# Substitutions in an antibody Fv against a DUF2922 protein

The surface this antibody covers is a helix, the loops at either end of it and an adjoining patch of hydrophobic strand residues. It belongs to a DUF2922 domain-containing protein from a Clostridiales bacterium. All structures and effects described here are computed predictions, not laboratory measurements.

Target sequence: MSDITERLAMVFNTNEGKTFTFNLEVPKPDLTTKEVEDNMNAFIDLNLGNKFSLSGIKSANVIVTTKKKLI

Starting Fv: VH: EVQLQQSGPELVKPGASVKVSCKASGYDFTGSALYWVKQNHGESLEWIAYILPFGGLTFYNQKFQGKATVTLDKSSSTAFMHLNSLTSEDSAVYYCARSQNYSVFWGQGTLVTVSA VL: QAVVTQESALTTSPGETVTLTCRSSTGVVITENTVNWVQEKPDHLFSGLIGVRGIRNPGVPARFSGSLTGDKAVLTITGAQTEDEAIYFCALHYDGQQVFGGGTKLTVL

This is the structural model for those sequences.
Amino acid sequence: MSDITERLAMVFNTNEGKTFTFNLEVPKPDLTTKEVEDNMNAFIDLNLGNKFSLSGIKSANVIVTTKKKLI
Amino acid sequence: EVQLQQSGPELVKPGASVKVSCKASGYDFTGSALYWVKQNHGESLEWIAYILPFGGLTFYNQKFQGKATVTLDKSSSTAFMHLNSLTSEDSAVYYCARSQNYSVFWGQGTLVTVSA
Amino acid sequence: QAVVTQESALTTSPGETVTLTCRSSTGVVITENTVNWVQEKPDHLFSGLIGVRGIRNPGVPARFSGSLTGDKAVLTITGAQTEDEAIYFCALHYDGQQVFGGGTKLTVL
């Protein structure tokens, strides 16, 4: 039996020339690109980068991990 | 047009609780951030909390930890702020505000008066 | 915690250009994404002026603009009008927190 886990990884650029990643439990099954972009822009506007200044969207991915137990 | 409609004024006794509502109208409540602000007697503004529908995240000003609780009912597009254990220092006008499409919109304010 | 500083009061005349400033005591980098401006008129009527990213709220006259100069956020009113007499607050956003300045009372005589 396989275990499946999912997370939403939202990656931002910062004004300091670095990236900042926010990991969330996937909030709903049928996320659209627009929903993700709209909410990533809200994170930027609130500057949720832990003292780094978020400057833009870099990427967003749903990361799916499947574990197949052999023993 | 974005409009935020807050509940009416409250007159309450010390030690009681109050729940202020903030209903969004005009468009989808999701994909934005909503926050609450206290206007003090000297007309200074203090931020109380954010609530982000995406991920269900809340952020509080330390001063209001334990005093305020913010929640969101997405189905009615209504945010709530609950203030507990009221004292005269909690008497103020409380505003909700919403960021949407890079703009910020303010509710009309709710007067809370705590009086014996 | 950060302190956000604004001029307490400014006086201008109709038709003049006036600038209001907003700065943080912590040295946190101010960007257009992290600053917004709010107008308060009597009686406690709050209206957003310049949202994040320097974008004017719908219906806000073009004479209002937001910018950054060095370590400060600046609200500029180009050609002030008598109805611009109000209190102007800036707000800075960082790490899930928001801090308001003390407000600038603008008088237009």
């Amino acid at each position: 039996m396989s275990d499946i886990t999912e997370r939403l990884a939202m990656v931002f650029n910062t004004n300091e020339g670095k990236t900042f990643t926010f990991n969330l439990e996937v909030p709903k099954p049928d996320l659209t690109t627009k929903e993700v972009e709209d909410n990533m822009n809200a994170f930027i506007d609130l500057n949720l980068g832990n003292k780094f200044s978020l400057s833009g969207i870099k990427s967003a991915n749903v990361i799916v991990t499947t574990k197949k137990k052999l023993i | 047009e974005v409009q935020l409609q807050q509940s009416g004024p409250e007159l309450v006794k010390p030690g009681a609780s109050v729940k202020v509502s903030c209903k969004a109208s005009g468009y989808d409540f999701t994909g934005s951030a909503l926050y609450w602000v206290k206007q003090n007697h000297g007309e200074s503004l203090e931020w109380i909390a954010y609530i982000l529908p995406f991920g269900g995240l809340t952020f509080y000003n330390q001063k209001f930890q334990g005093k305020a609780t913010v929640t969101l009912d997405k189905s009615s597009s209504t945010a709530f702020m609950h203030l507990n254990s009221l004292t005269s220092e909690d008497s103020a006008v409380y505003y909700c505000a919403r960021s949407q499409n890079y703009s910020v919109f303010w509710g009309q304010g709710t007067l809370v008066t705590v009086s014996a | 915690q950060a302190v956000v500083t604004q001029e307490s009061a400014l006086t201008t005349s109709p038709g003049e250009t006036v600038t209001l400033t907003c700065r943080s005591s912590t040295g946190v980098v101010i960007t257009e994404n992290t600053v917004n401006w709010v107008q308060e008129k009597p009686d406690h009527l709050f209206s957003g002026l310049i949202g994040v990213r320097g974008i004017r709220n719908p219906g806000v006259p073009a004479r209002f603009s937001g910018s950054l100069t060095g370590d400060k956020a600046v609200l500029t009113i180009t050609g002030a009008q008598t109805e611009d007499e109000a209190i102007y607050f800036c707000a800075l956003h960082y790490d899930g927190q928001q801090v308001f300045g003390g407000g600038t009372k603008l008088t237009v005589l």

Binder residues carry H: (heavy chain) or L: (light chain), and target residues have no prefix. Numbering is sequential along each chain.

At the start, CDR-H2 lies across the strands and reaches Phe43 and Leu46 on the helix, while the light chain meets Asn41 and the stretch from Ile44 to Asn47. Each mutant is made from, and compared with, the best design so far, called the template.

## H:L52P/L:H93Q

H:Leu52 rests against Phe43 and Leu46, and L:His93 in CDR-L3 also touches Leu46. The mutant is predicted to underperform the template, which is kept.

No reliable bound structure emerges. Proline may distort CDR-H2, but its effect cannot be separated from that of the glutamine.

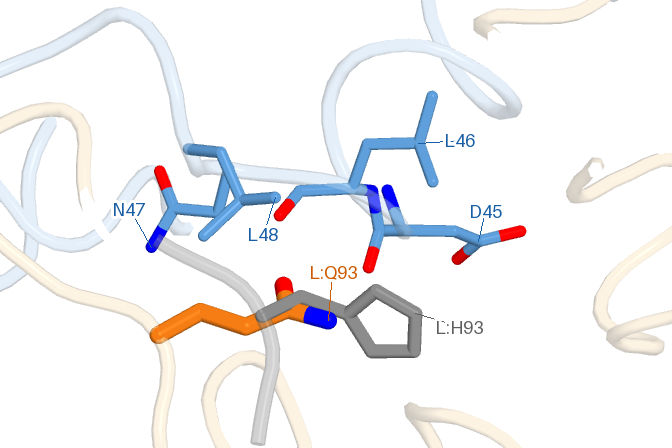
L:H93Q beside Asp45, Leu46, Asn47 and Leu48, with the old side chain gray, the new one orange and target residues blue. Here and below, any dashes link polar atoms that lie close in one sampled model; the text follows the consensus of the predictions, so the two can differ.

## H:Y50N

H:Tyr50 in CDR-H2 lies against Leu46. Modelling gives essentially unaltered binding, and the template stays.

Asparagine still reaches Leu46, and L:Asn33 gains a hydrogen bond to Asn15. The aromatic ring appears dispensable here.

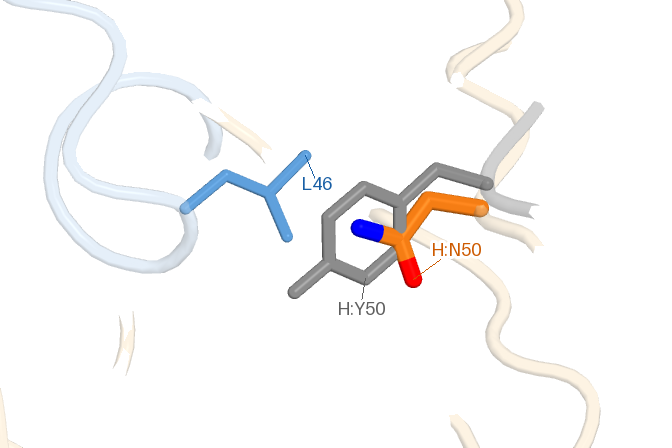
H:Y50N beside Leu46.

## H:L52R/L:Y94D

H:Leu52 contacts Phe43 and Leu46, whereas L:Tyr94 only grazes Leu46 and Asn47. Computed binding is far weaker, and the pair is discarded.

The binder cannot be placed with confidence. A charged arginine probably suits this hydrophobic site poorly, although the aspartate may contribute.

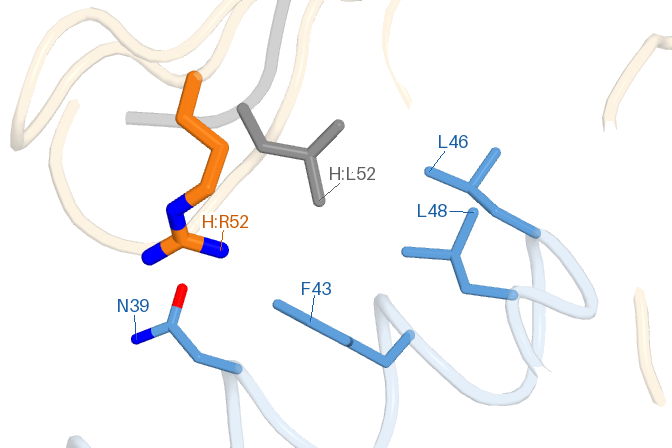
H:L52R, overlaid on the template's pose, near Asn39, Phe43, Leu46 and Leu48.

## H:Y102K/L:D95F/L:G96L

H:Tyr102 in CDR-H3 brushes Asn41 and Asp45. L:Asp95 shares a backbone hydrogen bond with Asn47, and L:Gly96 skims Leu46, Asn47 and Leu48. Carrying these substitutions, the binder is expected to bind like the template, so none is adopted.

H:Lys102 forms a salt bridge with Asp45, L:Phe95 meets Asn50 and Lys51, and L:Leu96 meets Leu48. New contacts need not bring a net gain, perhaps because others, such as the bond from L:Asp95, are given up.

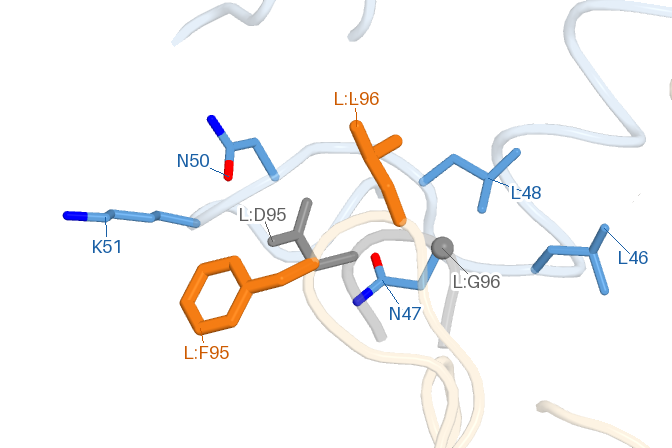
L:D95F/L:G96L beside Leu46, Asn47, Leu48, Asn50 and Lys51.

## H:L52K

Here the leucine facing Phe43 and Leu46 changes alone. With H:L52K, predicted affinity falls, and leucine is retained.

The mutant's contacts are uncertain, but the loss belongs to this position. Together with the proline and arginine mutants, it suggests a need for a sizeable, uncharged side chain.

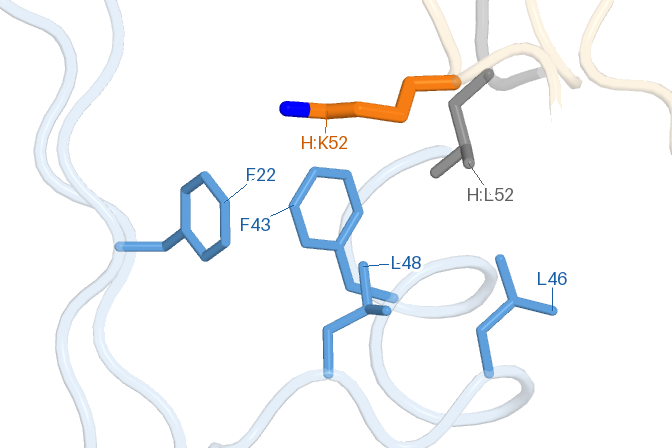
H:L52K, overlaid on the template's pose, near Phe22, Phe43, Leu46 and Leu48.

## H:S32V/H:Y50F

H:Ser32 in CDR-H1 has no consistent target contact, and H:Tyr50 touches Leu46. In the prediction this mutant roughly matches the template, which remains in place.

H:Phe50 keeps the Leu46 contact, so the hydroxyl seems unnecessary, and H:Val32 just reaches Asn39. L:His93 gains a hydrogen bond to the Asp45 backbone, while H:Ala33 leaves Leu46.

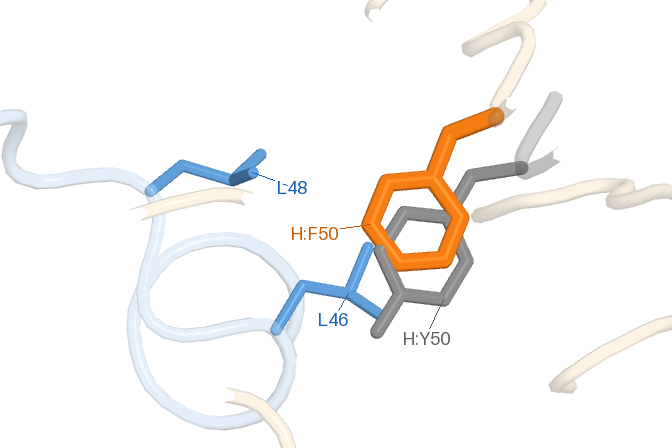
H:Y50F beside Leu46 and Leu48.

## H:S99L

H:Ser99 in CDR-H3 makes no lasting contact with the target. Modelling gives greatly improved binding, and this mutant becomes the template.

H:Leu99 packs against Leu46, which H:Ala33 no longer touches, and L:Asp95 gains a salt bridge with Lys51. The longer, nonpolar side chain probably fills space that serine left open, shielding Leu46 from water.

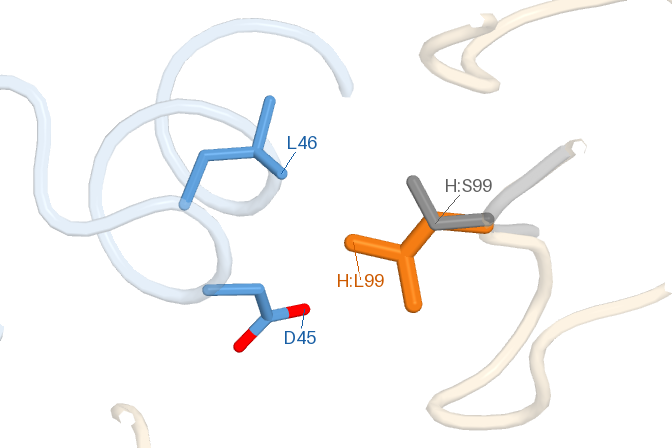
H:S99L beside Asp45 and Leu46.

## H:F59Y/L:R53F

H:Phe59 in CDR-H2 sits among Phe22, Phe43 and Leu48, and L:Arg53 in CDR-L2 forms a salt bridge with Asp45. The computed result is much weaker binding, so the template is unchanged.

No dependable pose is available. Phenylalanine cannot form the salt bridge, and tyrosine may bring a hydroxyl into nonpolar surroundings, so either substitution could be responsible.

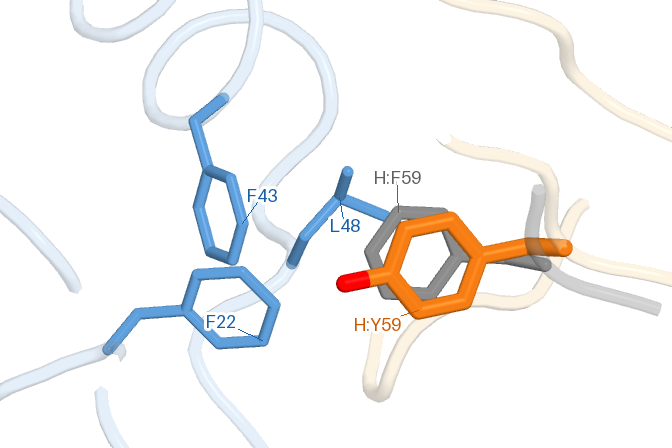
H:F59Y beside Phe22, Phe43 and Leu48.

## H:Y50F/H:L99R

H:Tyr50 now touches Leu46 and Leu48, and H:Leu99 covers Leu46. Carrying both substitutions, the binder is predicted to bind far worse than the template, and neither is kept.

H:Arg99 trades Leu46 for Ala42 and a salt bridge with Asp45, while H:Phe50 keeps only Leu46. Elsewhere H:Asp28 pairs with Lys28, but H:Phe59 loses Phe22. Since H:Y50F was tolerated earlier, arginine is the likelier cause: new salt bridges apparently cannot replace nonpolar cover for Leu46.

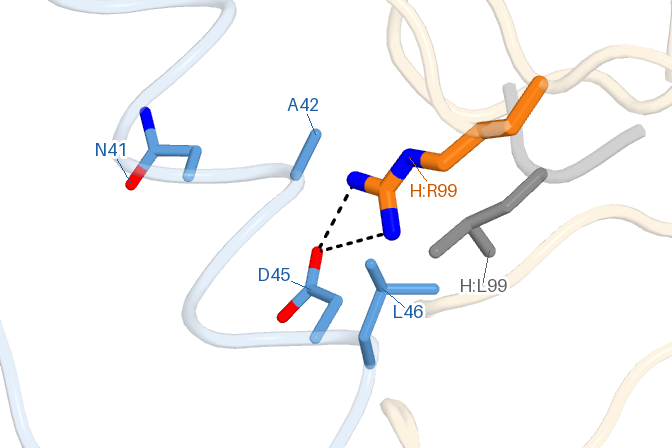
H:L99R beside Asn41, Ala42, Asp45 and Leu46.

## H:L52F/L:E32V/L:D95I

In this template H:Leu52 touches Phe43, L:Asp95 pairs with Lys51, and L:Glu32 in CDR-L1 has no regular target partner. With these substitutions, predicted affinity rises, and all three enter the template.

H:Phe52 spans Ala42, Phe43, Leu46 and Leu48. L:Ile95 gives up the salt bridge and lies along Asn50, Lys51, Phe52 and Ser53, while L:Val32 remains unengaged. L:Arg53 adds packing against Asp45, and L:His93 a backbone hydrogen bond to Asn47. Broader packing plausibly explains the gain, but no single substitution can be credited.

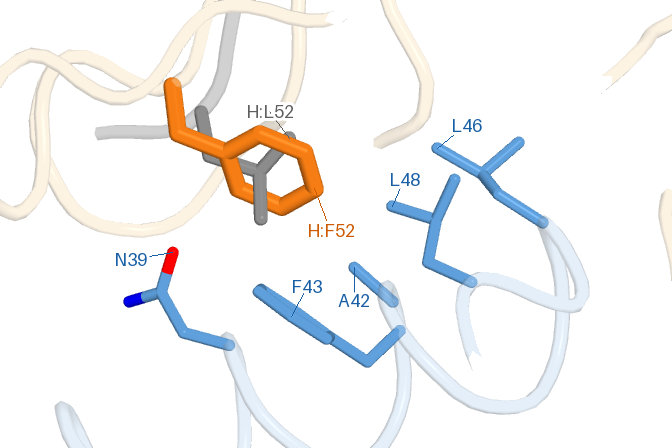
H:L52F beside Asn39, Ala42, Phe43, Leu46 and Leu48.

## H:F54L/L:R53K/L:I95E

H:Phe54 in CDR-H2 nestles among Leu8, Leu24, Pro27, Leu31, Val36 and Asn39. L:Arg53 bonds to Asn41 and Asp45, and L:Ile95 follows the loop from Asn50 to Ser53. This set underperforms the template in the prediction and is dropped.

H:Leu54 stays in roughly the same site, but L:Lys53 holds no stable contact and L:Glu95 only grazes Asn50 and Lys51. The backbone bond between L:Gly96 and Asn47 also disappears. The light-chain losses may explain the result, since lysine keeps arginine's charge without its reach or its forked hydrogen-bonding group.

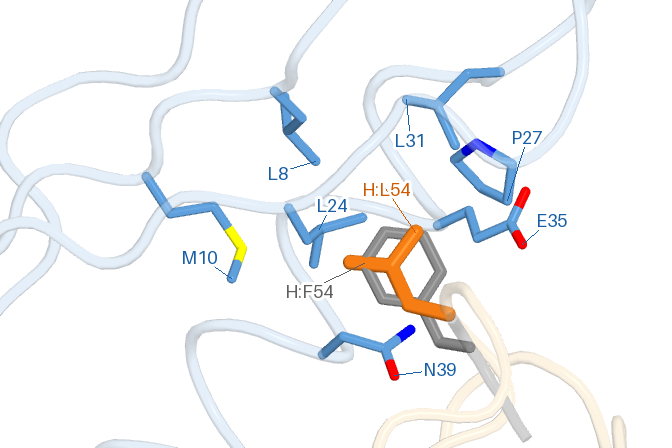
H:F54L among Leu8, Met10, Leu24, Pro27, Leu31, Glu35 and Asn39.

## H:V104D/L:H93N

H:Val104 in CDR-H3 has no persistent target contact. L:His93 touches Leu46 and makes a backbone hydrogen bond to Asn47. Modelling gives severely impaired binding, and the template stands.

L:Asn93 still touches Leu46 and bonds to its backbone, and H:Asp104 does not engage the target. L:Arg53, however, loses both Asn41 and Asp45. Contacts at the substituted positions do not explain this; the new charge may disturb CDR-H3 or the pairing of the chains.

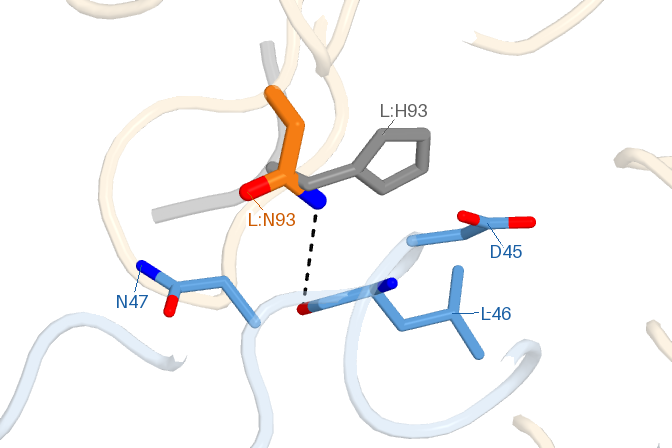
L:H93N beside Asp45, Leu46 and Asn47.

## H:T30Y/L:Q97H

H:Thr30 in CDR-H1 hydrogen-bonds to Glu35 and Asn39, while L:Gln97 has no settled target contact. Computed binding is tighter, and the template takes both substitutions.

H:Tyr30 lies against Lys28 and Glu35 and bonds to the Pro27 backbone, and H:Phe54 gains contact with Glu35. L:His97 remains unengaged. Tyrosine, offering both a broad ring and a hydroxyl, is the more plausible contributor, though it is not tested alone.

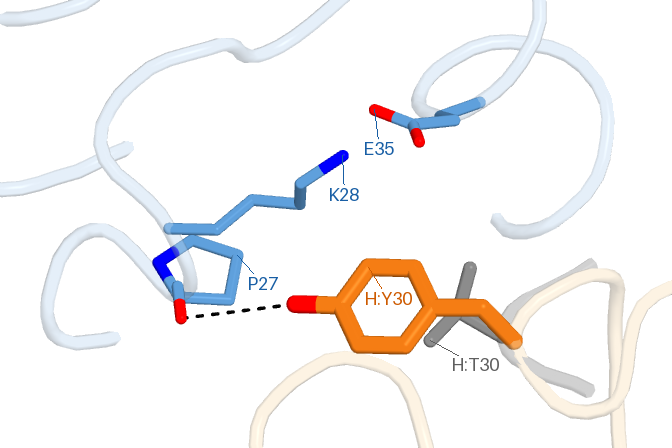
H:T30Y beside Pro27, Lys28 and Glu35.

## L:H93N

The histidine contacting Leu46 and Asn47 now changes by itself. Carrying L:H93N, the binder is expected to bind much like the template, which keeps histidine.

Asparagine preserves both interactions and adds a hydrogen bond to the Asp45 backbone. Although the template has changed in between, this points to H:V104D as the source of the earlier large loss.

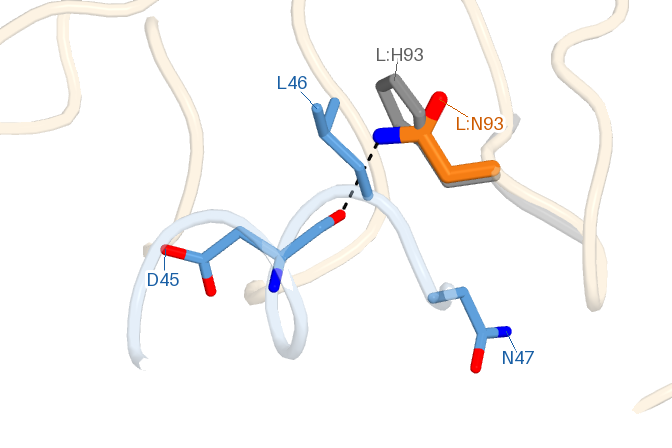
L:H93N with Asp45, Leu46 and Asn47.

## H:F54L/L:T34N

H:Phe54 occupies its site between strands, loop and helix, and L:Thr34 lightly touches Asp45. With this pair, predicted affinity stays about where it was, and neither substitution is carried forward.

H:Leu54 loses Leu8, Leu24 and Val36 but contacts Pro27, Lys28, Leu31, Glu35 and Asn39. L:Asn34 skims Ile44, Asp45 and Asn47. Leucine seems an adequate hydrophobic replacement, which implicates the light-chain substitutions in H:F54L/L:R53K/L:I95E.

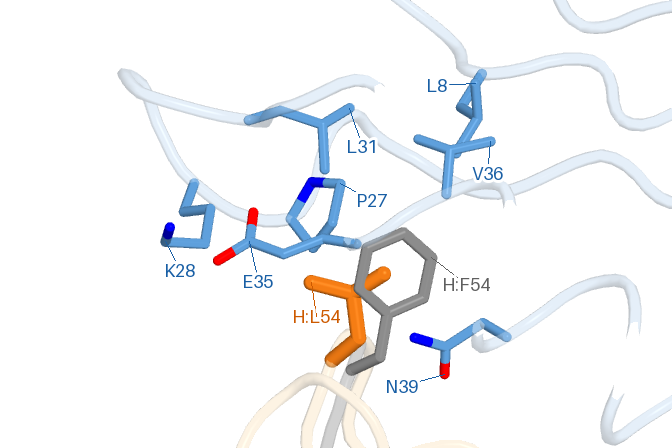
H:F54L among Leu8, Pro27, Lys28, Leu31, Glu35, Val36 and Asn39.

## H:F54H/L:N33H/L:R53H

H:Phe54 fills its largely hydrophobic site, L:Asn33 brushes Asp45, and L:Arg53 holds Asn41 and Asp45. The mutant is predicted to fall far short of the template and is set aside.

Its placement is unreliable. Histidine is more polar than phenylalanine and, unlike arginine, mostly neutral, so both packing and the salt bridge could suffer.

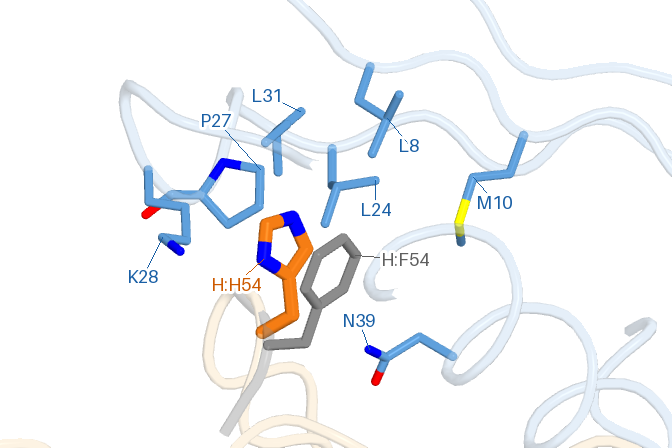
H:F54H, overlaid on the template's pose, near Leu8, Met10, Leu24, Pro27, Lys28, Leu31 and Asn39.

## H:G55S/L:R53Y

H:Gly55 lies at the edge of Leu24 and Pro27, and L:Arg53 bonds to Asn41 and Asp45. Modelled binding is greatly impaired, so the template is retained.

There is no trustworthy structure to inspect. Losing arginine's salt bridge would fit the other mutants at that position, although serine might also strain a turn that needs glycine.

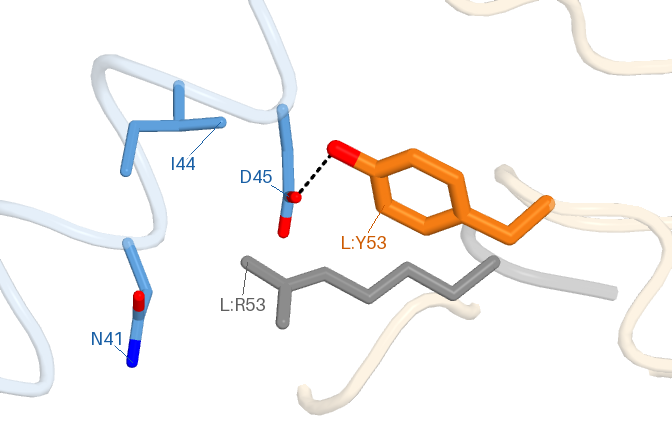
L:R53Y beside Asn41, Ile44 and Asp45.

## H:F59L

H:Phe59 contacts Phe22, Phe43 and Leu48. Computed binding is far weaker, and phenylalanine stays.

Leucine reaches only Leu48. Its neighbours lose contacts too: H:Phe52 with Ala42, H:Phe54 with Glu35 and H:Leu57 with Leu24. Hydrophobicity alone seems insufficient, and the ring probably both engages the target's phenylalanines and braces CDR-H2.

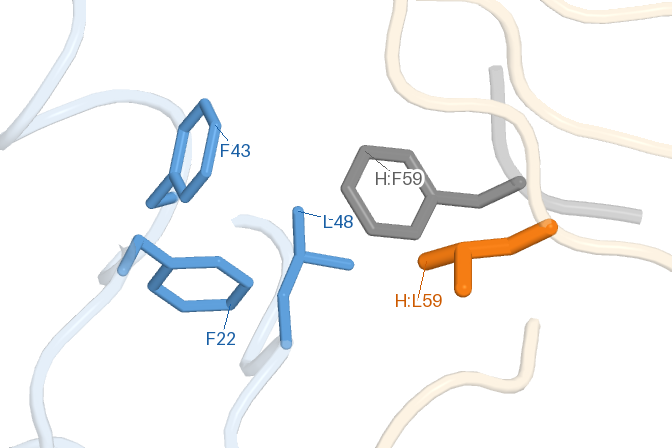
H:F59L beside Phe22, Phe43 and Leu48.

## The resulting design and the target's preferences

The best design carries H:T30Y/H:L52F/H:S99L and L:E32V/L:D95I/L:Q97H. Its interface is modelled with confidence, and it is predicted to bind far better than the starting Fv.

Final Fv: VH: EVQLQQSGPELVKPGASVKVSCKASGYDFYGSALYWVKQNHGESLEWIAYIFPFGGLTFYNQKFQGKATVTLDKSSSTAFMHLNSLTSEDSAVYYCARLQNYSVFWGQGTLVTVSA VL: QAVVTQESALTTSPGETVTLTCRSSTGVVITVNTVNWVQEKPDHLFSGLIGVRGIRNPGVPARFSGSLTGDKAVLTITGAQTEDEAIYFCALHYIGHQVFGGGTKLTVL

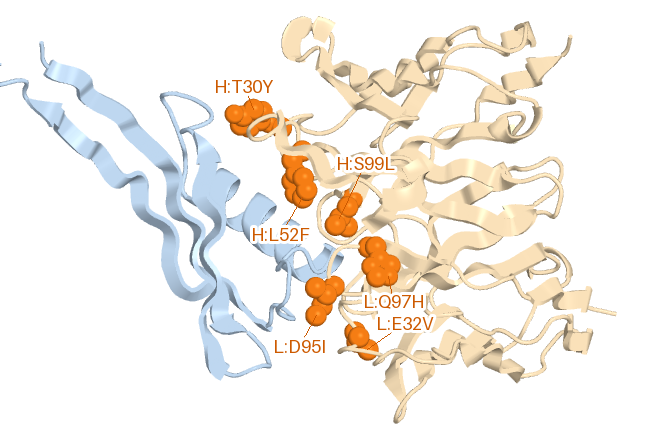
The whole final complex, with the target pale blue, the binder pale orange and side chains that differ from the start as orange spheres.

The predictions favor nonpolar cover over Phe22, Phe43, Leu46 and Leu48. The clearest evidence, from single substitutions, supports H:Leu99 against Leu46 and the aromatic H:Phe59 against Phe22 and Phe43. Beside them, the large hydrophobic H:Phe52 fits well, and either H:Phe54 or H:Leu54 appears to serve.

At the rim, the predictions favor L:Arg53 facing Asn41 and Asp45. Every mutant replacing it fares worse, although each carries other substitutions. H:Tyr30 and L:Ile95 extend packing onto the loops flanking the helix, but like H:Phe52 they are supported only in combination. H:Tyr50 and L:His93 are more permissive, and each accepts asparagine.

The predictions argue against positive charge in place of H:Phe52 or H:Leu99, against removing the ring of H:Phe59, and probably against an acidic residue in place of H:Val104. On this surface they favor covering the hydrophobic patch and preserving the arginine's bonds over adding further salt bridges.